# Designing a minibinder against ribonuclease HI

The binder covers a surface of ribonuclease HI from Lactobacillaceae where an exposed β-strand runs beside a helix, forming a hydrophobic patch bordered by positively charged side chains. The 93-residue minibinder pairs its first strand with the target strand and lays its first helix over the patch.

Target sequence: MYKLYTDAAALYHQNKTAAGILIIHNHKQLQIKKHLKSLDNHSAEFEACLDGFKILKHLVNRNHDYNSFILYYTDSKIVYQSLLKQYAKHYQKFVDQILIQQNQFNDVFNNWIPDTKNEGAHQLAQQALHSFK

Starting binder: MEIRIDGEDISDDLIFAALLLLDLDSEKAEVDLEDEDGNELYGRLDLEDGELFVRDLDSGFAALFRRDDDGGWYFDVDADDVVDLYFDVYDDD

This is the structural model for those sequences.
């Protein structure tokens, strides 16, 4: 079983976005902090989710765990609802790409959580936003 | 993207961290992960400076890769100041 957490952060006046990505498997953590190409908060949340599943695929492939359950967690209601409906009026390109990535796993369960329960991914996103130059 | 390792043995876990960073398509990224033996591994990518750094925090082994003109990455064994910075700080433990 793999747990994937994603969050995004933005500096409004700098057109700067970043992602925090946290994967937990067998009591071990993989932590990613990176800049994003998206310029707004919603696009950044979708991009963080997409990157999270791409990273998870690399880890699952390395571990040969192709039949594991994936628990995905986001505090973004728009990401969660868009994946539930498989539709987003303004973000359909992201939704389509995320669904392609999710279909490469045996079982994926999307979960919405409040931001207070996503502190790990939130701190990684804030660190990426502020500590890279 | 590809990594060129001319005559140097770098662990599969550090190569995984390096390849993961290269696949992120990001100007700057960091990864922290734990290998199967419980060793803490660190990696950093900086495309602006053309640097990809990986390190085993427990053994102190570190490798710096630089971007070449063909868009590949090569291990920089002759970057004395970078090697001294990374190895000296961690080899004293």

All structures and outcomes here are computed, and none has been tested experimentally. Each design modifies the parent sequence, meaning the best binder so far, and only advantageous designs are carried forward.

## Glu34Gln

What follows from removing a charge late in the binder's first strand?

Prediction: Glu34Gln is tolerated, and the parent sequence stays. Glutamate rests against target Lys28, whereas glutamine hydrogen-bonds to target Gln31 and pairs its backbone with target Gln29. Contacts lost by binder Leu20 and Asp35 may offset these gains.

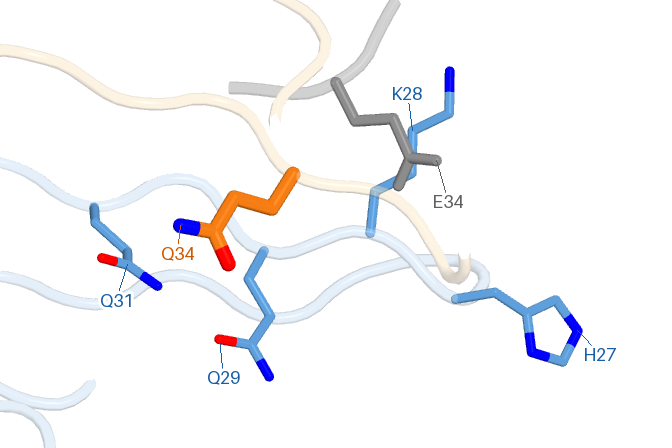
Glu34Gln near target Lys28, Gln29 and Gln31, with the old side chain gray, the new one orange and target residues blue. The close-ups each come from a single predicted structure, whose polar contacts are dashed; some don't hold up in repeat predictions, and the text doesn't count them.

## Leu24Arg

How does arginine fare in place of this first-helix leucine?

Prediction: Leu24Arg is severely damaging. Leucine nestles against target Ile32, Lys34 and Ile55, while the variant cannot be placed reliably. A positive charge probably suits neither the isoleucines nor the lysine.

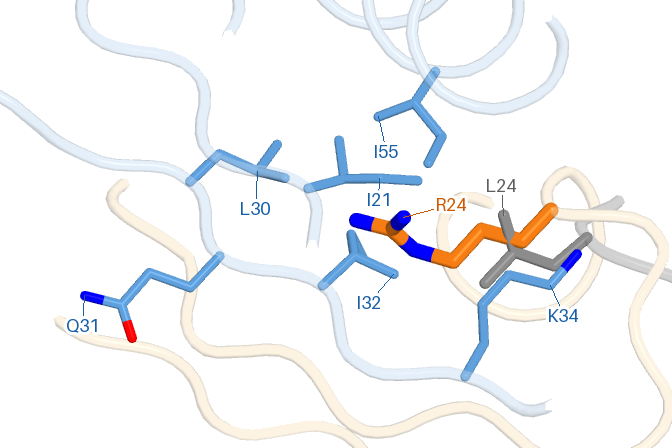
Leu24Arg overlaid on the parent's pose, near target Ile32, Lys34 and Ile55.

## Asp35Ser

What does serine do at the end of the first strand?

Prediction: Asp35Ser is advantageous and enters the parent sequence. A backbone hydrogen bond to target Lys28 gives way to packing, and binder Glu40 gains a salt bridge to that lysine. Thinning the binder's acidic cluster may favor this arrangement.

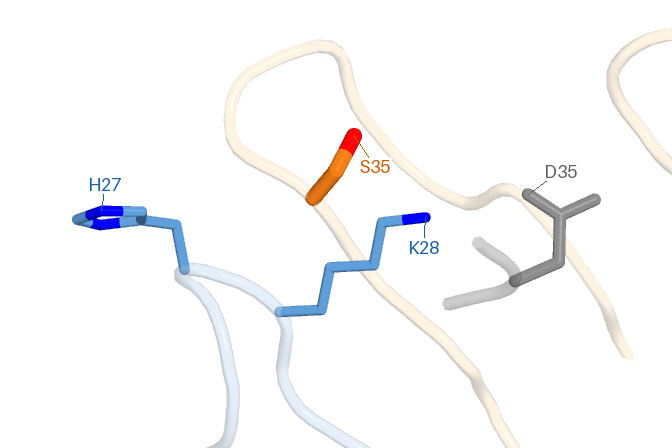
Asp35Ser near target His27 and Lys28, with the old binder overlaid on the new pose.

## Val31Ile, Leu33Met, Asp92Met and Asp93Asn

How do two strand substitutions combine with two at the C-terminus?

Prediction: The set is advantageous, and all four are kept. Like their predecessors, binder Ile31 touches target Leu30 and Ile32, and binder Met33 touches target Leu30. They may fill the patch better, but credit cannot be assigned, even though positions 92 and 93 make no lasting target contact.

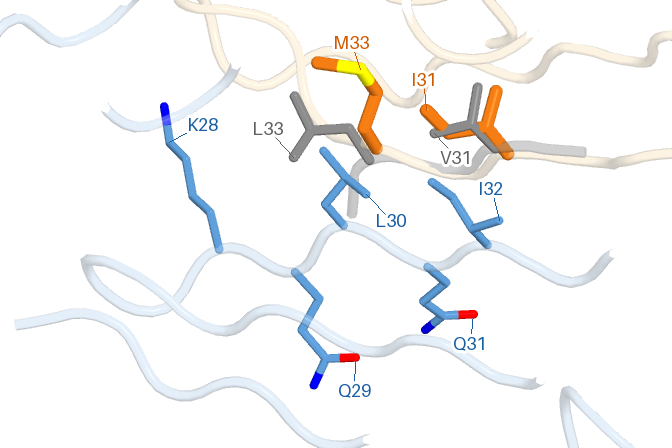
Val31Ile and Leu33Met beside target Leu30 and Ile32.

## Asp32Asn

Does swapping acid for amide matter in mid-strand?

Prediction: Asp32Asn is damaging. Backbone pairing with target Gln31 persists, but binder Leu20, Leu24 and Ile31 each lose some packing. The local contacts do not explain why.

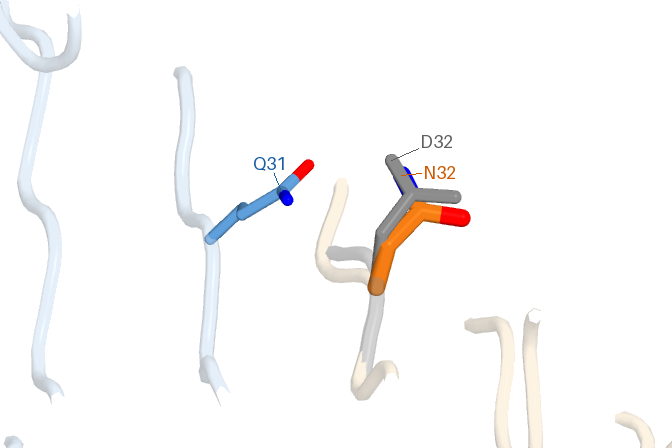
Asp32Asn beside target Gln31.

## Ile31Phe

What happens with an aromatic ring at strand position 31?

Prediction: This substitution is damaging. Phenylalanine still meets target Leu30 and Ile32, but binder Leu24 loses touch with the latter, suggesting that the ring crowds its neighbor.

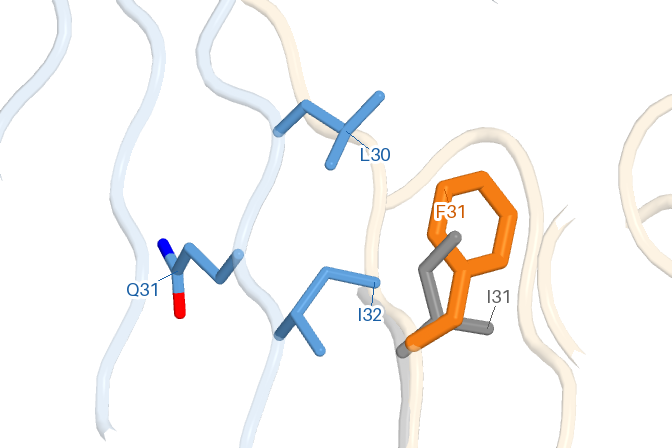
Ile31Phe beside target Leu30 and Ile32.

## Phe16Tyr, Asp25Glu and Lys28Tyr

What comes of altering helix, loop and strand together?

Prediction: The trio is tolerated but not adopted. Binder Tyr16 keeps target Arg62 while losing His58 and Leu59, and binder Glu25 gives up the salt bridge to target Lys37. Binder Tyr28 leans on target His35 and Ser131 instead of Phe132, possibly compensating.

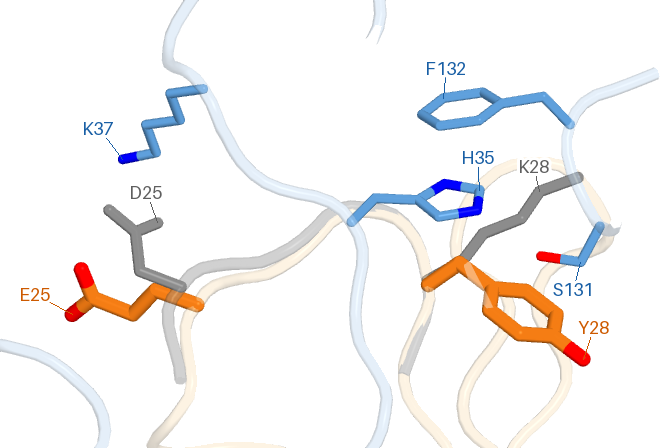
Lys28Tyr and Asp25Glu near target His35, Lys37, Ser131 and Phe132.

## Asp12Glu, Leu20Asn, Lys28Met and Glu30Lys

How does the binder respond to these helix and strand substitutions?

Prediction: They are severely damaging, leaving no dependable binding mode. In the parent, Leu20 covers target Ile55 and His58, and Glu30 forms a salt bridge with target Lys33. Burying a polar group and reversing a charge are both plausible causes.

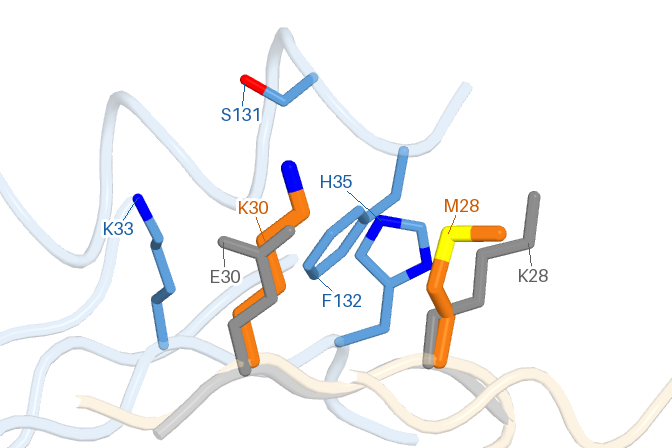
Lys28Met and Glu30Lys overlaid on the parent's pose, near target Lys33, His35 and Phe132.

## Glu30Asp

Does the length of this strand acid matter?

Prediction: Glu30Asp is tolerated, leaving the parent sequence unchanged. Aspartate preserves the backbone pairing and salt bridge with target Lys33 and the packing against target Phe132, so either acid seems to serve.

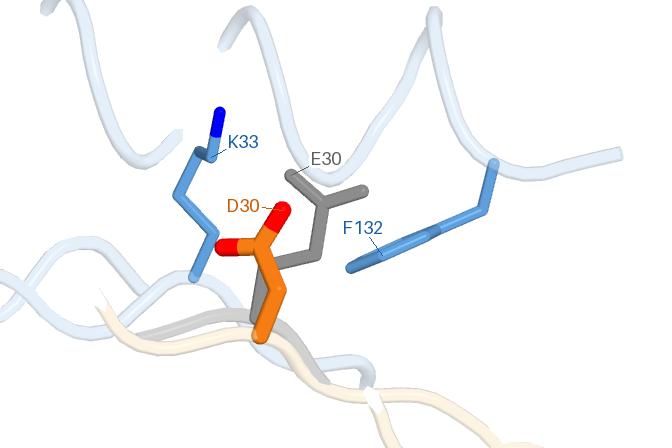
Glu30Asp beside target Lys33 and Phe132.

## Leu24Phe

What does a larger hydrophobic residue do at helix position 24?

Prediction: Leu24Phe is damaging. The ring still touches target Lys34 and Ile55, but loses target Ile32 and the backbone hydrogen bond to that lysine. Shape appears to matter alongside hydrophobicity.

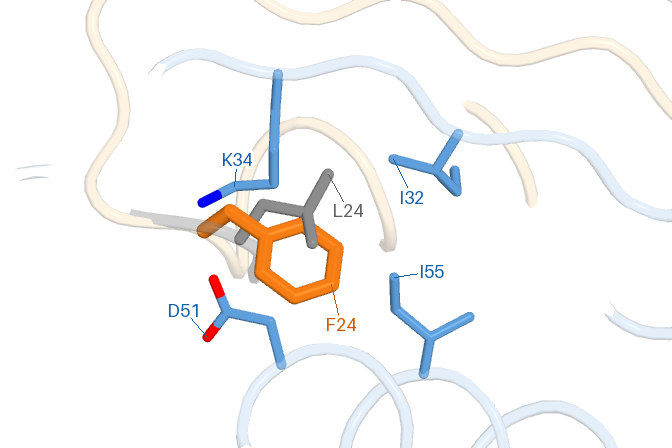
Leu24Phe among target Ile32, Lys34, Asp51 and Ile55.

## Leu24Met, Ala29Val, Glu30Met and Asp32Asn

What if the helix takes methionine while the strand becomes less acidic?

Prediction: The combination is highly damaging, and its placement on the target is uncertain. It removes the acid facing target Lys33, alters two residues touching target Lys34 and repeats the unfavorable Asp32Asn, so the blame may be shared.

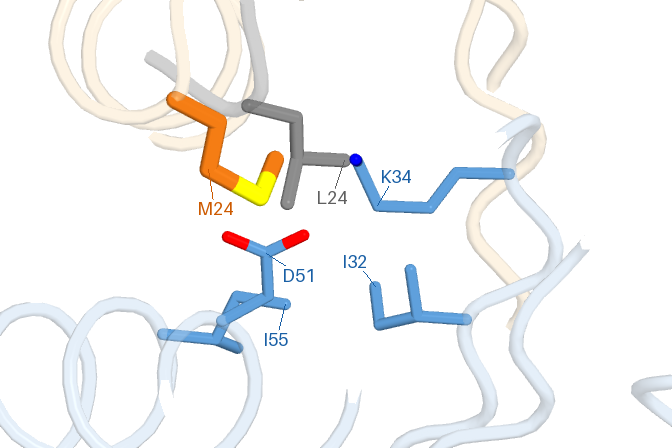
Leu24Met with target Ile32, Lys34 and Ile55.

## Phe16Arg, Asp25Asn and Ala29Leu

What results from a charged helix residue, a neutral loop residue and a larger strand residue?

Prediction: Together they are severely damaging, and no reliable complex emerges. Arginine may be repelled by target Arg62, asparagine cannot form the salt bridge to target Lys37, and leucine may crowd target Lys34.

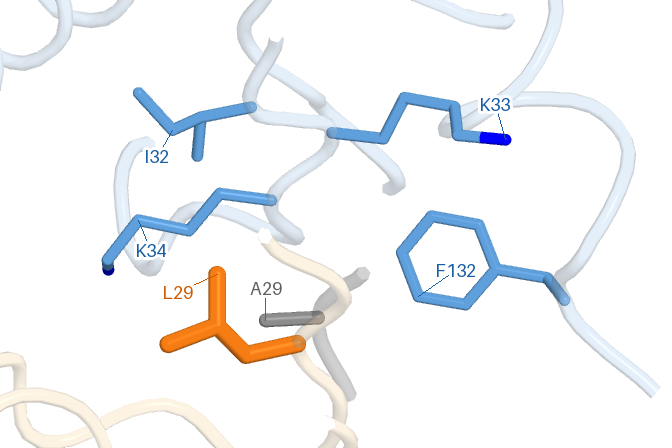
Ala29Leu near target Ile32, Lys33, Lys34 and Phe132.

## Met33Trp

How does tryptophan fare at strand position 33?

Prediction: Met33Trp is advantageous and joins the parent sequence. Methionine reaches only target Leu30, whereas tryptophan also meets target Leu59 and Arg62, probably helping by spanning strand and helix. Binder Glu34 gains backbone pairing with target Gln29, and binder Glu36 shifts to target Asn26 and Asn63.

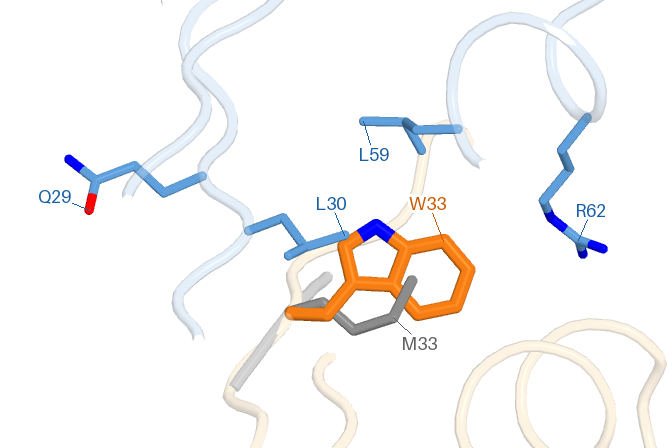
Met33Trp with target Leu30, Leu59 and Arg62.

## Asp13Glu, Asp23Glu and Arg66Leu

What if two helix acids lengthen and the fourth strand loses a charge?

Prediction: This design is advantageous and becomes the parent sequence. Binder Glu23 trades a hydrogen bond to target His58 for packing against it and target Ile55. The salt bridge to target Arg62 passes from binder position 13 to Asp12, while position 66 still lacks a stable target contact. No substitution's share is isolated.

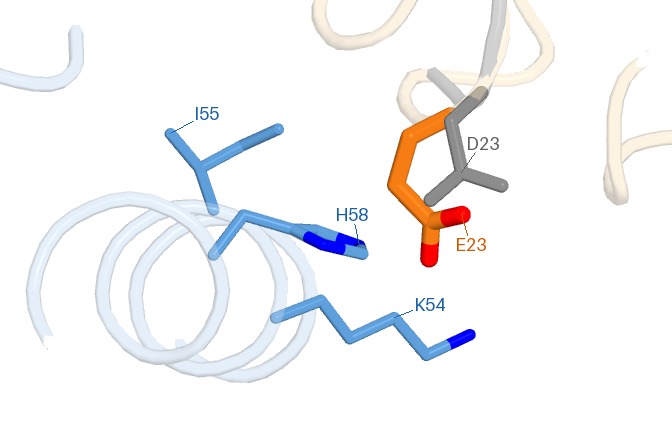
Asp23Glu near target Lys54, Ile55 and His58.

## Glu34Gln with Trp33 present

Does this strand substitution behave differently in the current parent sequence?

Prediction: Glu34Gln is again tolerated and is not kept. Contacts with target Lys28 and Gln29 remain, and an added hydrogen bond to the latter's backbone brings no evident benefit.

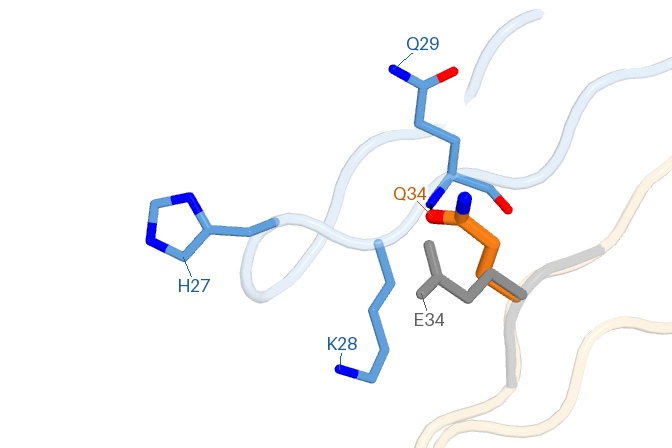
Glu34Gln beside target His27, Lys28 and Gln29.

## Glu30Met

What does methionine alone do at strand position 30?

Prediction: Glu30Met is severely damaging. Backbone pairing and packing with target Lys33 survive, but the salt bridge and the contact with target Phe132 disappear. Both acids supply these, which likely explains the difference.

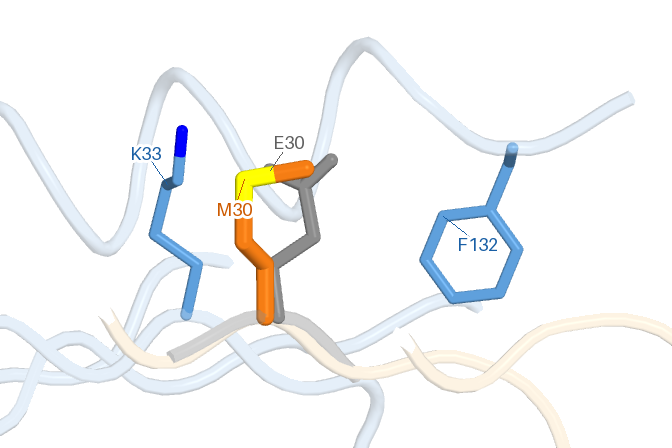
Glu30Met beside target Lys33 and Phe132.

## Leu20Ile, Ile31Val, Asp32Thr and Ser35Asp

How do two new β-branched residues combine with two reversions?

Prediction: The result is highly damaging. Binder Ile20 keeps target Ile55 but loses His58, while the strand contacts largely persist. Isoleucine's lower helix propensity may contribute, as may undoing Asp35Ser.

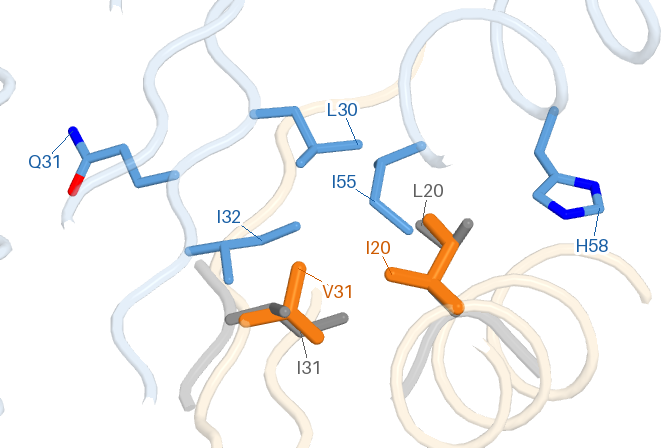
Leu20Ile and Ile31Val near target Leu30, Ile32, Ile55 and His58.

## Ala29Ser, Glu30Met and Asp32Asn

What happens when serine accompanies the removal of two strand acids?

Prediction: The design is damaging, though less so than Glu30Met alone. Binder Ser29 and Asn32 retain their contacts with target Lys34 and Gln31. Binder Met30 lacks the salt bridge but here keeps target Phe132, which may soften the loss.

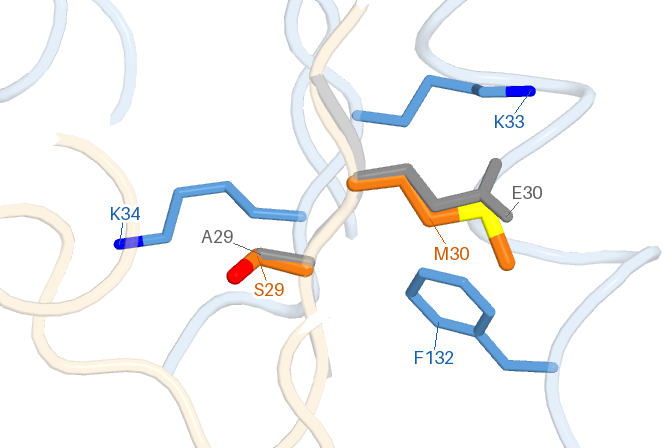
Glu30Met and Ala29Ser near target Lys33, Lys34 and Phe132.

## Phe16Leu

How does leucine compare with the ring at helix position 16?

Prediction: Phe16Leu is severely damaging. Phenylalanine spans target His58, Leu59 and Arg62, while leucine meets only the arginine. The tolerated design containing Tyr16 loses the same contacts, so the aromatic ring itself may be what matters.

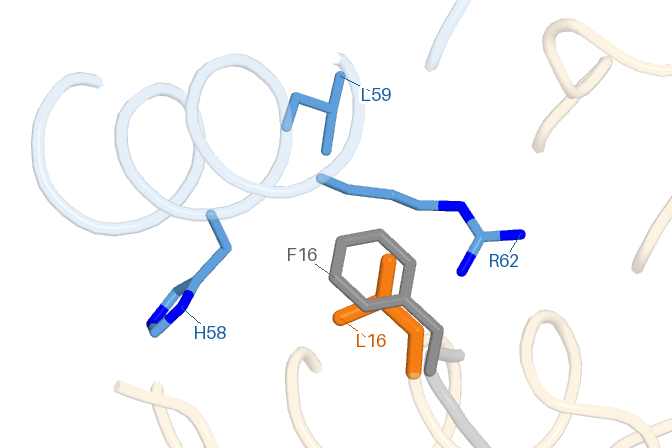
Phe16Leu beside target His58, Leu59 and Arg62.

## The final design

The best design carries Asp13Glu, Asp23Glu, Val31Ile, Leu33Trp, Asp35Ser, Arg66Leu, Asp92Met and Asp93Asn. It is predicted to be far better than the starting binder, with a confidently modelled interface.

Final binder: MEIRIDGEDISDELIFAALLLLELDSEKAEIDWESEDGNELYGRLDLEDGELFVRDLDSGFAALFLRDDDGGWYFDVDADDVVDLYFDVYDMN

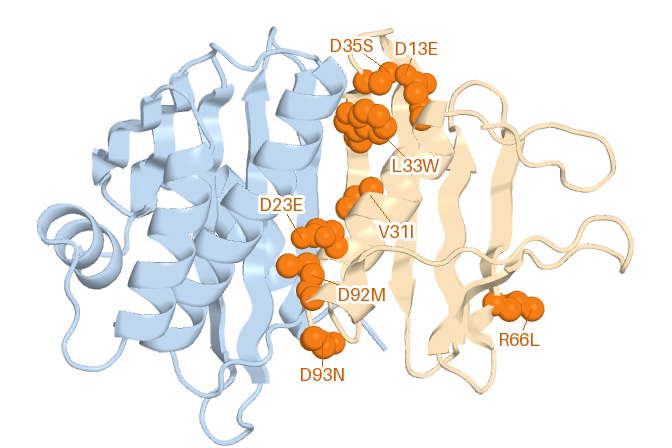
The final complex, with the target pale blue, the binder pale orange and side chains that differ from the start as orange spheres.

## What this target wants

The predictions favor a binder strand whose positions 28, 30, 32 and 34 pair through the backbone with target His35, Lys33, Gln31 and Gln29. Along it, they prefer an acid at 30 facing target Lys33, isoleucine over phenylalanine at 31, aspartate at 32, tryptophan at 33 reaching the target helix, and serine at 35. Position 34 accepts glutamate or glutamine.

On the binder helix, they favor an aromatic ring at 16 and leucine at 24. Leucine at 20 and glutamate at 23 also cover target Ile55 and His58, though their support comes only from combined substitutions. Binder acids at the rim complement target Lys37 and Arg62.

The changes to avoid, by these predictions, are arginine at binder position 24, phenylalanine at 24 or 31, removal of the acid at 30 or 32, and loss of the ring at 16.